Mutations in a minibinder against a Pseudomonas ABC transporter substrate-binding protein

A phenylalanine on a strand of the target, a Pseudomonas ABC transporter substrate-binding protein, lay at the heart of the site covered by this 91-residue minibinder. All structures and outcomes described here were computed, not measured.

Target sequence: MAQSPNPFHIAAGDHSVPHPCCSQAFEIASAHLPEEDWEELQALVETADTALLQFECFTLPESDAIGFKLLSRPWTDQHLRQYWGYDLSTLQALQAAEGFSEETIRILTLAAQADVRFLVIDPNSNVLDGLPLFDC

Starting binder sequence: SRRRRPERITAQELREAVAAAQREYPDAEITVGFVILKALGPDNFLVQVSVDDRGRLRSALYVMSVEDAAKFGVPPDATFVERTAEELDNN

The predicted pose of the binder on its target:
């Protein structure tokens, strides 16, 4: 019974003061990815074919940040089957086959399950409690 | 060739891009979103042009200054504003 709550969902919840990571986009620290995953992602954003991955990825001018536009939300088995004819594990396998790391896929999945439209991963952004930290 | 970095767009260029999309997809619903990202700095919006052509979704991303966004009635401190193509023309 011990499913960890989705930290994007908690941070986006009904708060009298907006969470510092949340506006109409979530902007979170790159420390939530292992250094090698982050380095790989920065290279991958330039070359990946995301047509079937239910997200788009992009860079920003004068920034090391990587942005994601998350599509076909929420990424649940029910929703994906209804509109695309496959389930979440199939979607994640497609993302992995394109070269996205397991930790990257996990973060994207949590965000998309919490109806996040834009996710930005940025070395200069805030830590989101509930996600792993990898920089020591 | 296609780039993964949104290009800068002026207000006039955005109007032209939306008009071009309307001509290419005359039955589509076109919307434009203006999104603040801290990573872009305080003077810029991320701008998304979305085309929904009877369920076939396409989008393009741009960067626009807050000054140019103001020409569409978008406040410089807006966290998110969405406009239809018709609403964009009326501002």
């Amino acid at each position: 019974m011990a499913q960890s709550p989705n930290p994007f969902h908690i941070a986006a919840g009904d708060h009298s003061v907006p969470h510092p990571c949340c506006s109409q986009a979530f902007e979170i620290a790159s420390a939530h990815l292992p250094e090698e995953d982050w380095e790989e992602l920065q290279a991958l954003v330039e070359t990946a074919d995301t047509a079937l991955l239910q997200f788009e990825c992009f860079t920003l001018p004068e920034s090391d940040a990587i942005g994601f536009k998350l599509l076909s939300r929420p990424w649940t088995d029910q929703h994906l089957r209804q509109y695309w004819g496959y389930d979440l594990s199939t979607l994640q396998a497609l993302q992995a086959a394109e070269g996205f790391s397991e930790e990257t896929i996990r973060i994207l999945t949590l965000a998309a399950q919490a109806d996040v439209r834009f996710l930005v991963i940025d070395p200069n952004s805030n830590v989101l409690d509930g996600l792993p930290l990898f920089d020591c | 060739s296609r780039r993964r970095r949104p290009e800068r767009i002026t207000a006039q260029e955005l109007r032209e891009a939306v008009a071009a999309a309307q001509r290419e997809y005359p039955d589509a619903e076109i919307t434009v979103g203006f999104v603040i990202l801290k990573a872009l700095g305080p003077d810029n919006f991320l701008v998304q042009v979305s085309v929904d052509d009877r369920g076939r979704l396409r989008s393009a991303l741009y960067v626009m200054s807050v000054e140019d966004a103001a020409k569409f009635g978008v406040p410089p401190d807006a966290t998110f504003v969405e406009r239809t193509a018709e609403e964009l023309d009326n501002n």

That residue, target Phe58, met binder Pro6, Leu46 and Leu61, and both leucines also rested on target Phe118. The binder's arginine-rich N-terminal loop hydrogen-bonded to target Val45, Ala48 and Thr59, while its loop from Leu37 to Leu40 lay against target Glu27, Leu60 and Pro61. Each candidate was made from and compared with the current lead, initially this starting design.

The I36G candidate ranked worse. Binder Ile36, in a loop, had only grazed target Ser23 and Glu27, yet with glycine the complex could not be modelled reliably. Such faint contacts did not explain the result.

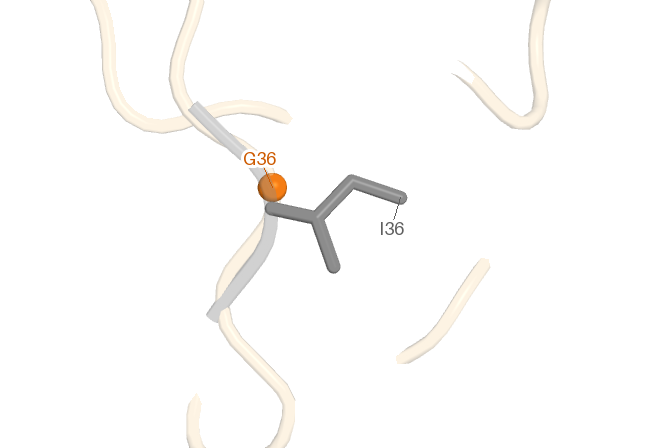
Close-up of I36G, with the old side chain gray and the new residue orange; target residues, blue in close-ups, were too distant to draw. Only one of the repeated predictions is pictured each time, with dashes for its possible hydrogen bonds; only those that persist from model to model count as bonds in the text.

With R3N, predicted binding was essentially unchanged, and the mutation was not kept. Binder Arg3 had no stable partner, and asparagine at this loop position merely brushed target Glu46, so little was lost or gained.

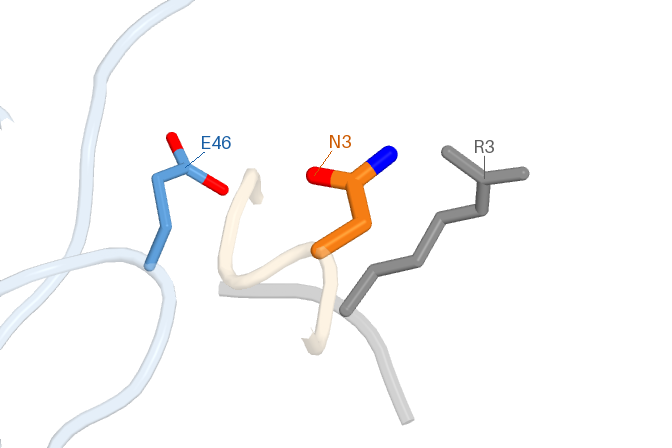
R3N beside target Glu46.

P6I+L46H was far inferior by the score and gave no dependable pose. Binder Pro6 had touched target Phe58 from the N-terminal loop, and Leu46 had covered Phe58 and Phe118 from strand 2. A polar histidine may have suited those rings poorly, though its effect could not be separated from losing the rigid proline.

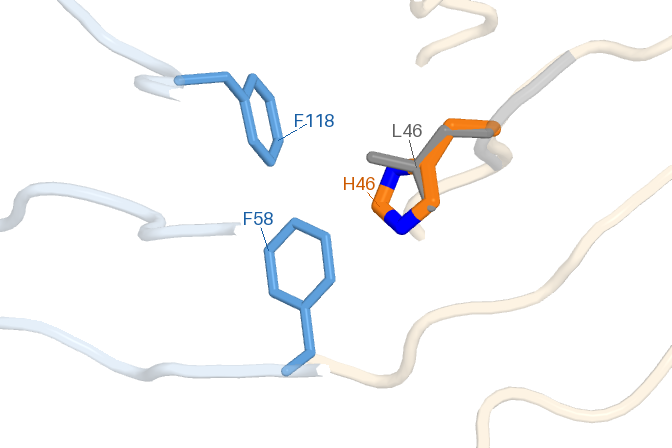
L46H laid onto the earlier pose, with target Phe58 and Phe118.

L61S greatly reduced predicted binding. Binder Leu61, on strand 3, had lain against target Phe58 and Phe118, and the serine candidate could not be placed with confidence. A small polar side chain probably left this hydrophobic patch uncovered.

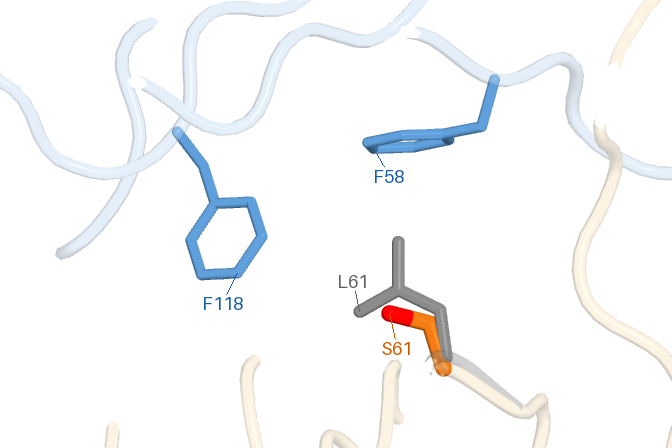
L61S laid onto the earlier pose, with target Phe58 and Phe118.

R5Q+L46V underperformed badly in silico, with no reliable complex. Binder Arg5 had hydrogen-bonded to target Thr59 and leaned on Pro61. Glutamine removed its charge, and the shorter valine at binder position 46 may have fallen short of the target phenylalanines; either could have been responsible.

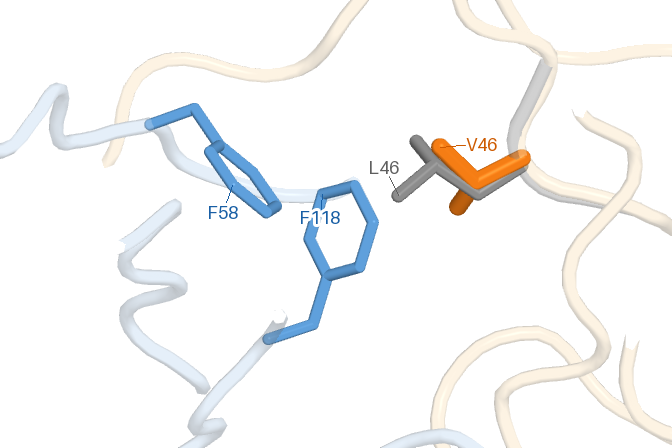
L46V laid onto the earlier pose, with target Phe58 and Phe118.

R4S+R5F was computed to be strongly unfavorable, and its placement was uncertain. Binder Arg4 had hydrogen-bonded to the backbone of target Val45 and Ala48, a span probably beyond serine. Phenylalanine, in turn, could not reproduce the side-chain bond from binder Arg5 to target Thr59.

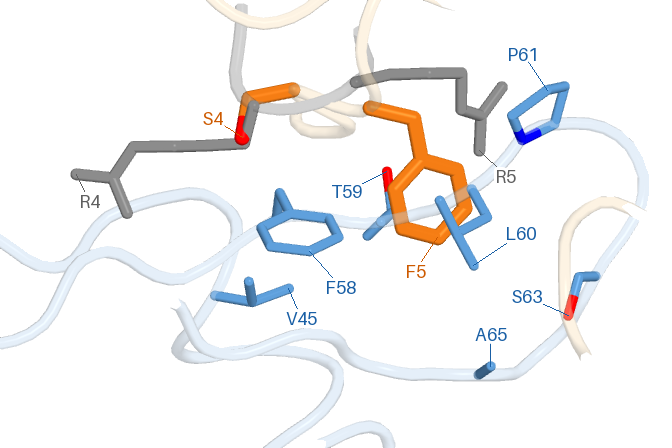
R4S+R5F laid onto the earlier pose, near target Val45, Phe58, Thr59 and Pro61.

L37Y+K38E ranked far worse and yielded no trustworthy pose. Binder Leu37 had nestled among target Glu27, Leu60 and Val120, while Lys38 had contacted Glu27 and the backbone of Pro20. Tyrosine may have been too bulky for that space, but the accompanying charge reversal left the cause unresolved.

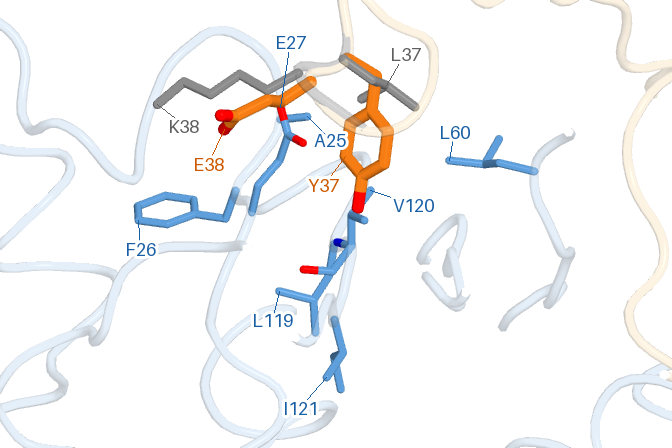
L37Y+K38E laid onto the earlier pose, near target Glu27, Leu60 and Val120.

R3N+S50D was far superior by the score and became the current lead. Neither binder position had held a steady contact. Now Asp50, on strand 2, formed a salt bridge with target Lys69, and Asn3 hydrogen-bonded to target Glu56. Binder Arg4 gained contacts with target Glu46, Thr47 and Thr59, while Arg5 left Pro61. Because R3N alone had been neutral, the new charge pair was the likelier cause, although the mutations may have cooperated.

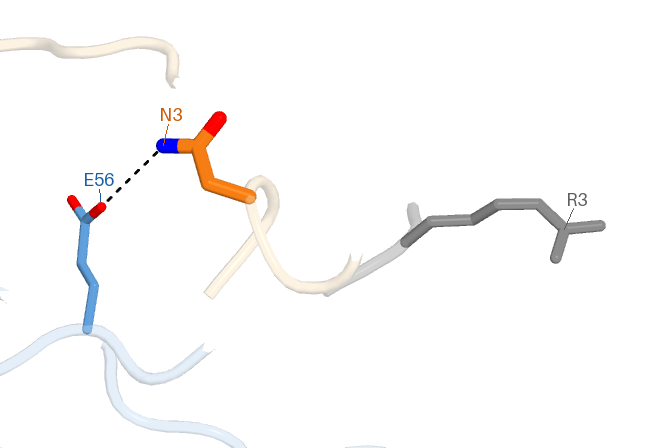
R3N and target Glu56, with the old binder laid onto the new pose.

P6V+F80R ranked about level and was not carried forward. Binder Val6 kept the contact with target Phe58, added Leu60 and made a backbone hydrogen bond with Thr59. On strand 4, binder Arg80 still touched target Gln24 but put a positive charge near Arg117, where phenylalanine had packed. A gain and a repulsion may have cancelled.

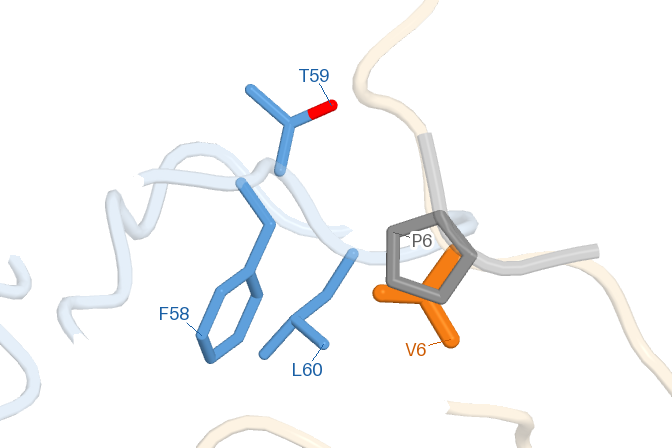
P6V with target Phe58, Thr59 and Leu60.

Predicted binding was sharply reduced by D50A+L61I, which left no convincing pose. Alanine could not keep the salt bridge from binder Asp50 to target Lys69, and the β-branched isoleucine may have fitted target Phe58 and Phe118 less well than leucine.

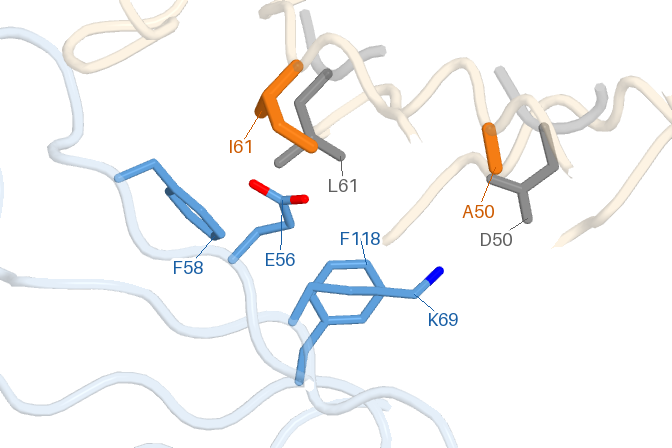
D50A+L61I with target Glu56, Phe58, Lys69 and Phe118.

K38N+L61Y underperformed the current lead in silico. Binder Tyr61 kept target Phe58, reached Lys69 and hydrogen-bonded to Glu56, but lost Phe118. Binder Asn38 stayed on target Glu27 without the bond to Pro20, and binder Arg4 and Leu37 also lost some packing. The new polar contacts apparently did not repay these losses.

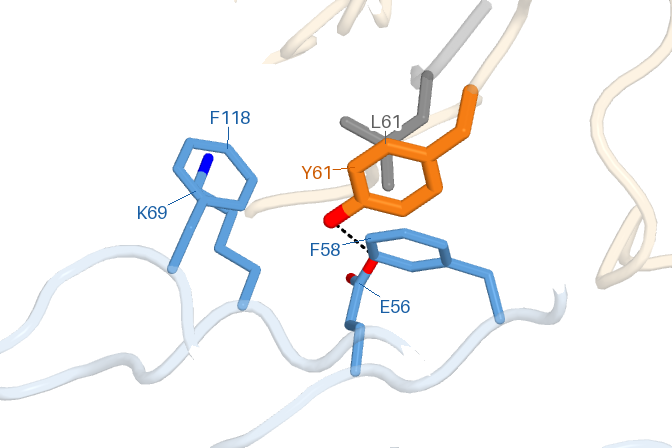
L61Y with target Glu56, Phe58, Lys69 and Phe118.

S1R ranked worse. The binder's terminal serine had made no lasting contact, and arginine only skimmed target Ala48 and Asp49. Meanwhile binder Arg4 came away from target Glu46 and Thr47, and Arg5 lost a salt bridge with Glu46, suggesting that the mutation disturbed the neighboring loop.

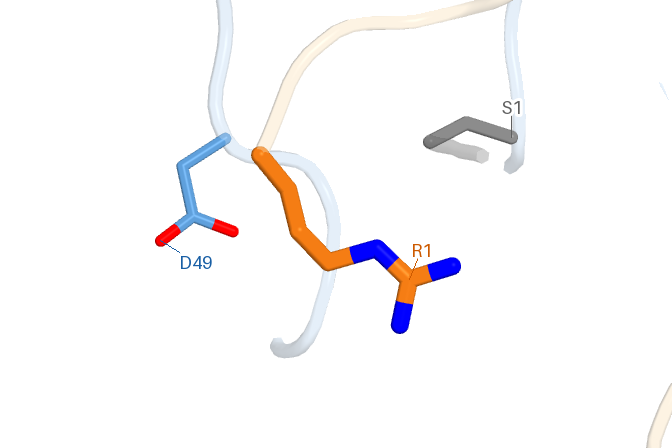
S1R and target Asp49, with the old binder laid onto the new pose.

N3D+A39L was computed to be highly unfavorable. Binder Asp3 lost the hydrogen bond to target Glu56, plausibly through repulsion between carboxylates, and Arg4 shifted from target Glu46 and Thr47 toward Val45, Cys57 and Phe58. Binder Leu39 kept the backbone bond to target Glu27 and added packing on Leu60. The contacts pointed toward position 3, but neither mutation was tested alone.

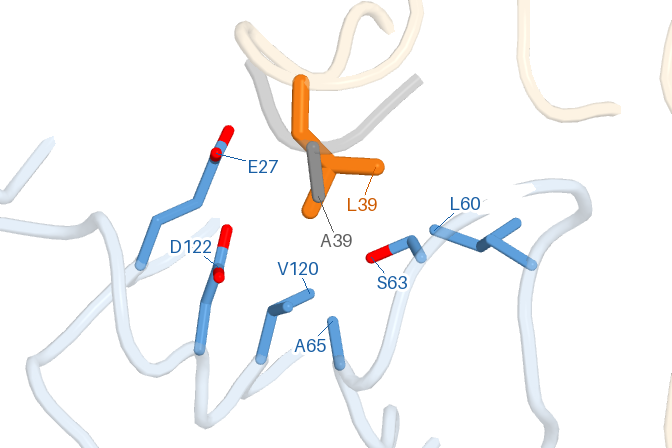
A39L near target Glu27, Leu60 and Val120.

Q48D improved predicted binding and joined the current lead. Binder Gln48, on strand 2, had hydrogen-bonded to target Lys69. Aspartate turned this into a salt bridge while staying against target Phe118. The lysine apparently favored another acidic partner alongside binder Asp50.

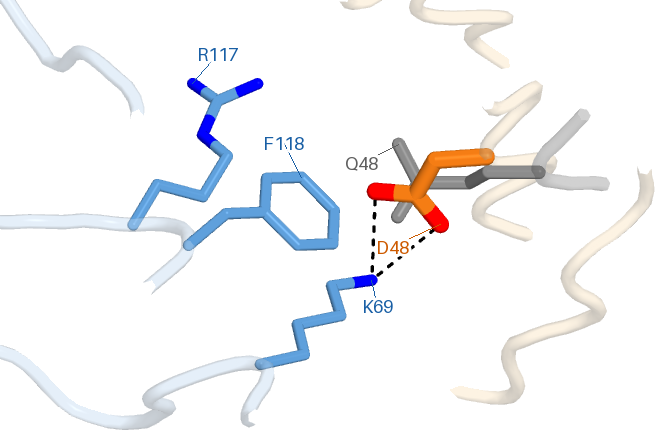
Q48D with target Lys69, Arg117 and Phe118.

K38R+L40V was inferior by the score. Binder Arg38 added a salt bridge with target Glu27, and Val40 touched target Leu60 and Pro61 just as leucine had. These contacts offered no explanation for the decline.

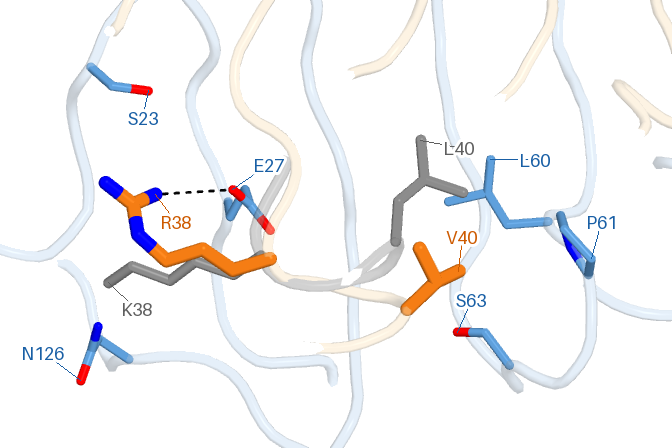
K38R+L40V near target Glu27, Leu60 and Pro61.

I36G+K38E outperformed the current lead in silico and replaced it. Binder Gly36, like isoleucine, hardly reached target Glu27, and Glu38 kept the backbone hydrogen bond to that residue while giving up lysine's packing. The contacts did not account for the gain. I36G alone had been unfavorable in the starting design, so its effect may have depended on Glu38 or on the mutations kept since.

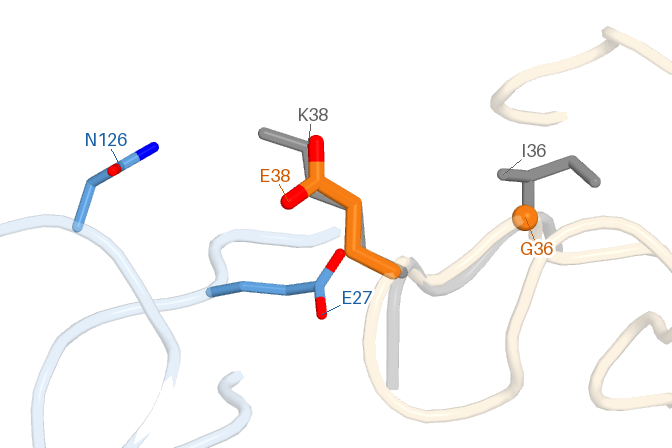
I36G+K38E with target Glu27 and Asn126.

L40I left predicted binding about the same, and leucine stayed. In its loop, binder Ile40 held on to target Leu60 but not Pro61, suggesting some tolerance for a hydrophobic side chain of equal size.

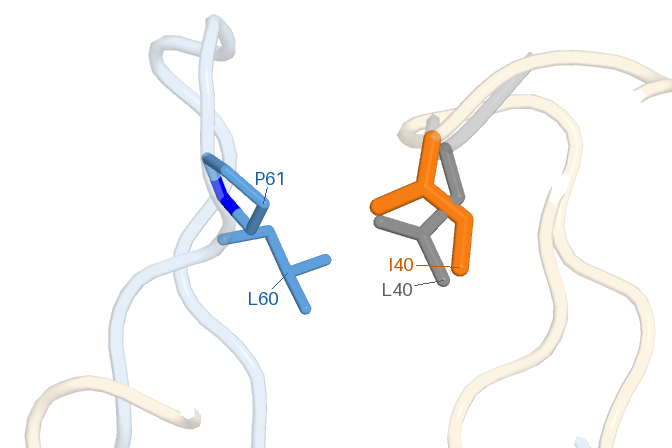
L40I with target Leu60 and Pro61.

P6A was computed to be unfavorable. Binder Ala6 gained a backbone hydrogen bond with target Thr59 but lost proline's contact with Phe58. Binder Asn3 also let go of target Glu56, and Arg4 of Val45 and Glu46. Since valine had kept the Phe58 contact in a neutral candidate, nonpolar bulk may have mattered more here than the proline ring itself.

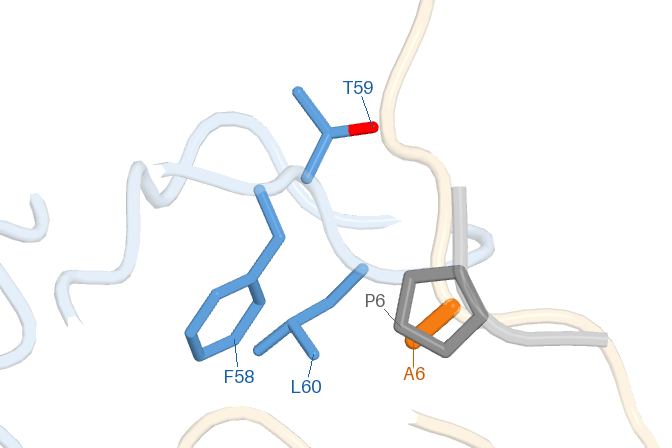
P6A with target Phe58, Thr59 and Leu60.

L46Y+F80W ranked far worse, with no credible placement on the target. Binder Leu46 had fitted against target Phe58 and Phe118, whereas Phe80 had scarcely touched target Arg117. Crowding by the larger tyrosine therefore seemed likely, though tryptophan could have contributed.

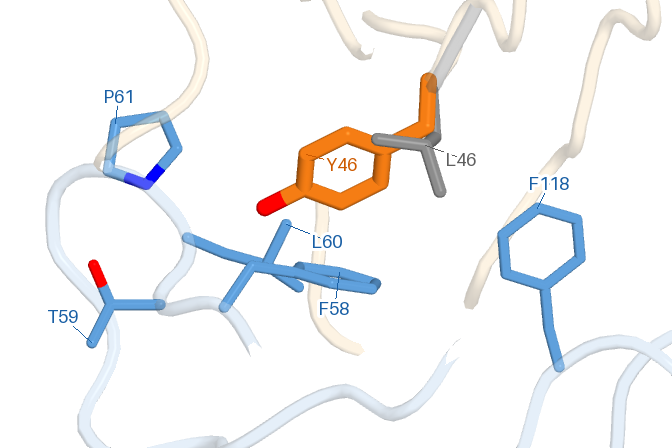
L46Y laid onto the earlier pose, near target Phe58, Leu60 and Phe118.

The best design overall carried R3N+I36G+K38E+Q48D+S50D. It ranked far better than the start, and its interface was predicted with confidence.

Final binder sequence: SRNRRPERITAQELREAVAAAQREYPDAEITVGFVGLEALGPDNFLVDVDVDDRGRLRSALYVMSVEDAAKFGVPPDATFVERTAEELDNN

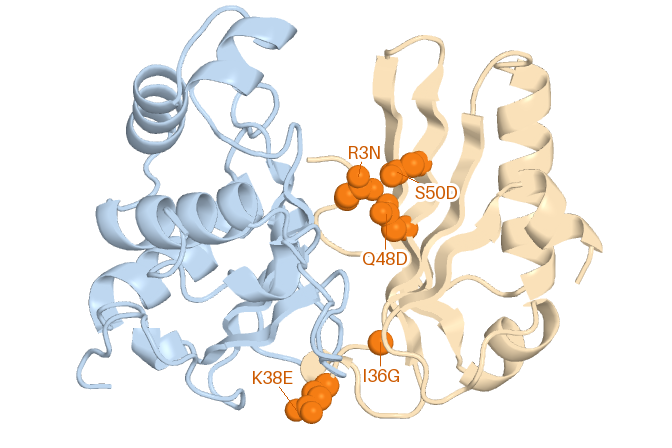
The final complex, with the target pale blue, the binder pale orange and the side chains that differ from the start as orange spheres.

The predictions favored a binder that covered target Phe58 and Phe118 with leucines at positions 46 and 61; every candidate that replaced either ranked worse, although only L61S was tested alone. Beside that patch, they favored aspartates at binder positions 48 and 50, paired with target Lys69. In the binder's N-terminal loop, the preferred arrangement had a neutral Asn3 bonded to target Glu56, a long Arg4 reaching the target backbone, Arg5 paired with target Glu46, and proline or perhaps valine at position 6 against target Phe58. The binder's other contact loop did best with aliphatic side chains at positions 37 and 40 and backbone hydrogen bonds from 38 and 39 to target Glu27, with no need for a positive charge at 38. The predictions argued against serine at binder position 61, alanine at 6 and arginine at 1 and, less certainly because the mutations came in pairs, against an acid at 3 or tyrosine at 37, 46 or 61.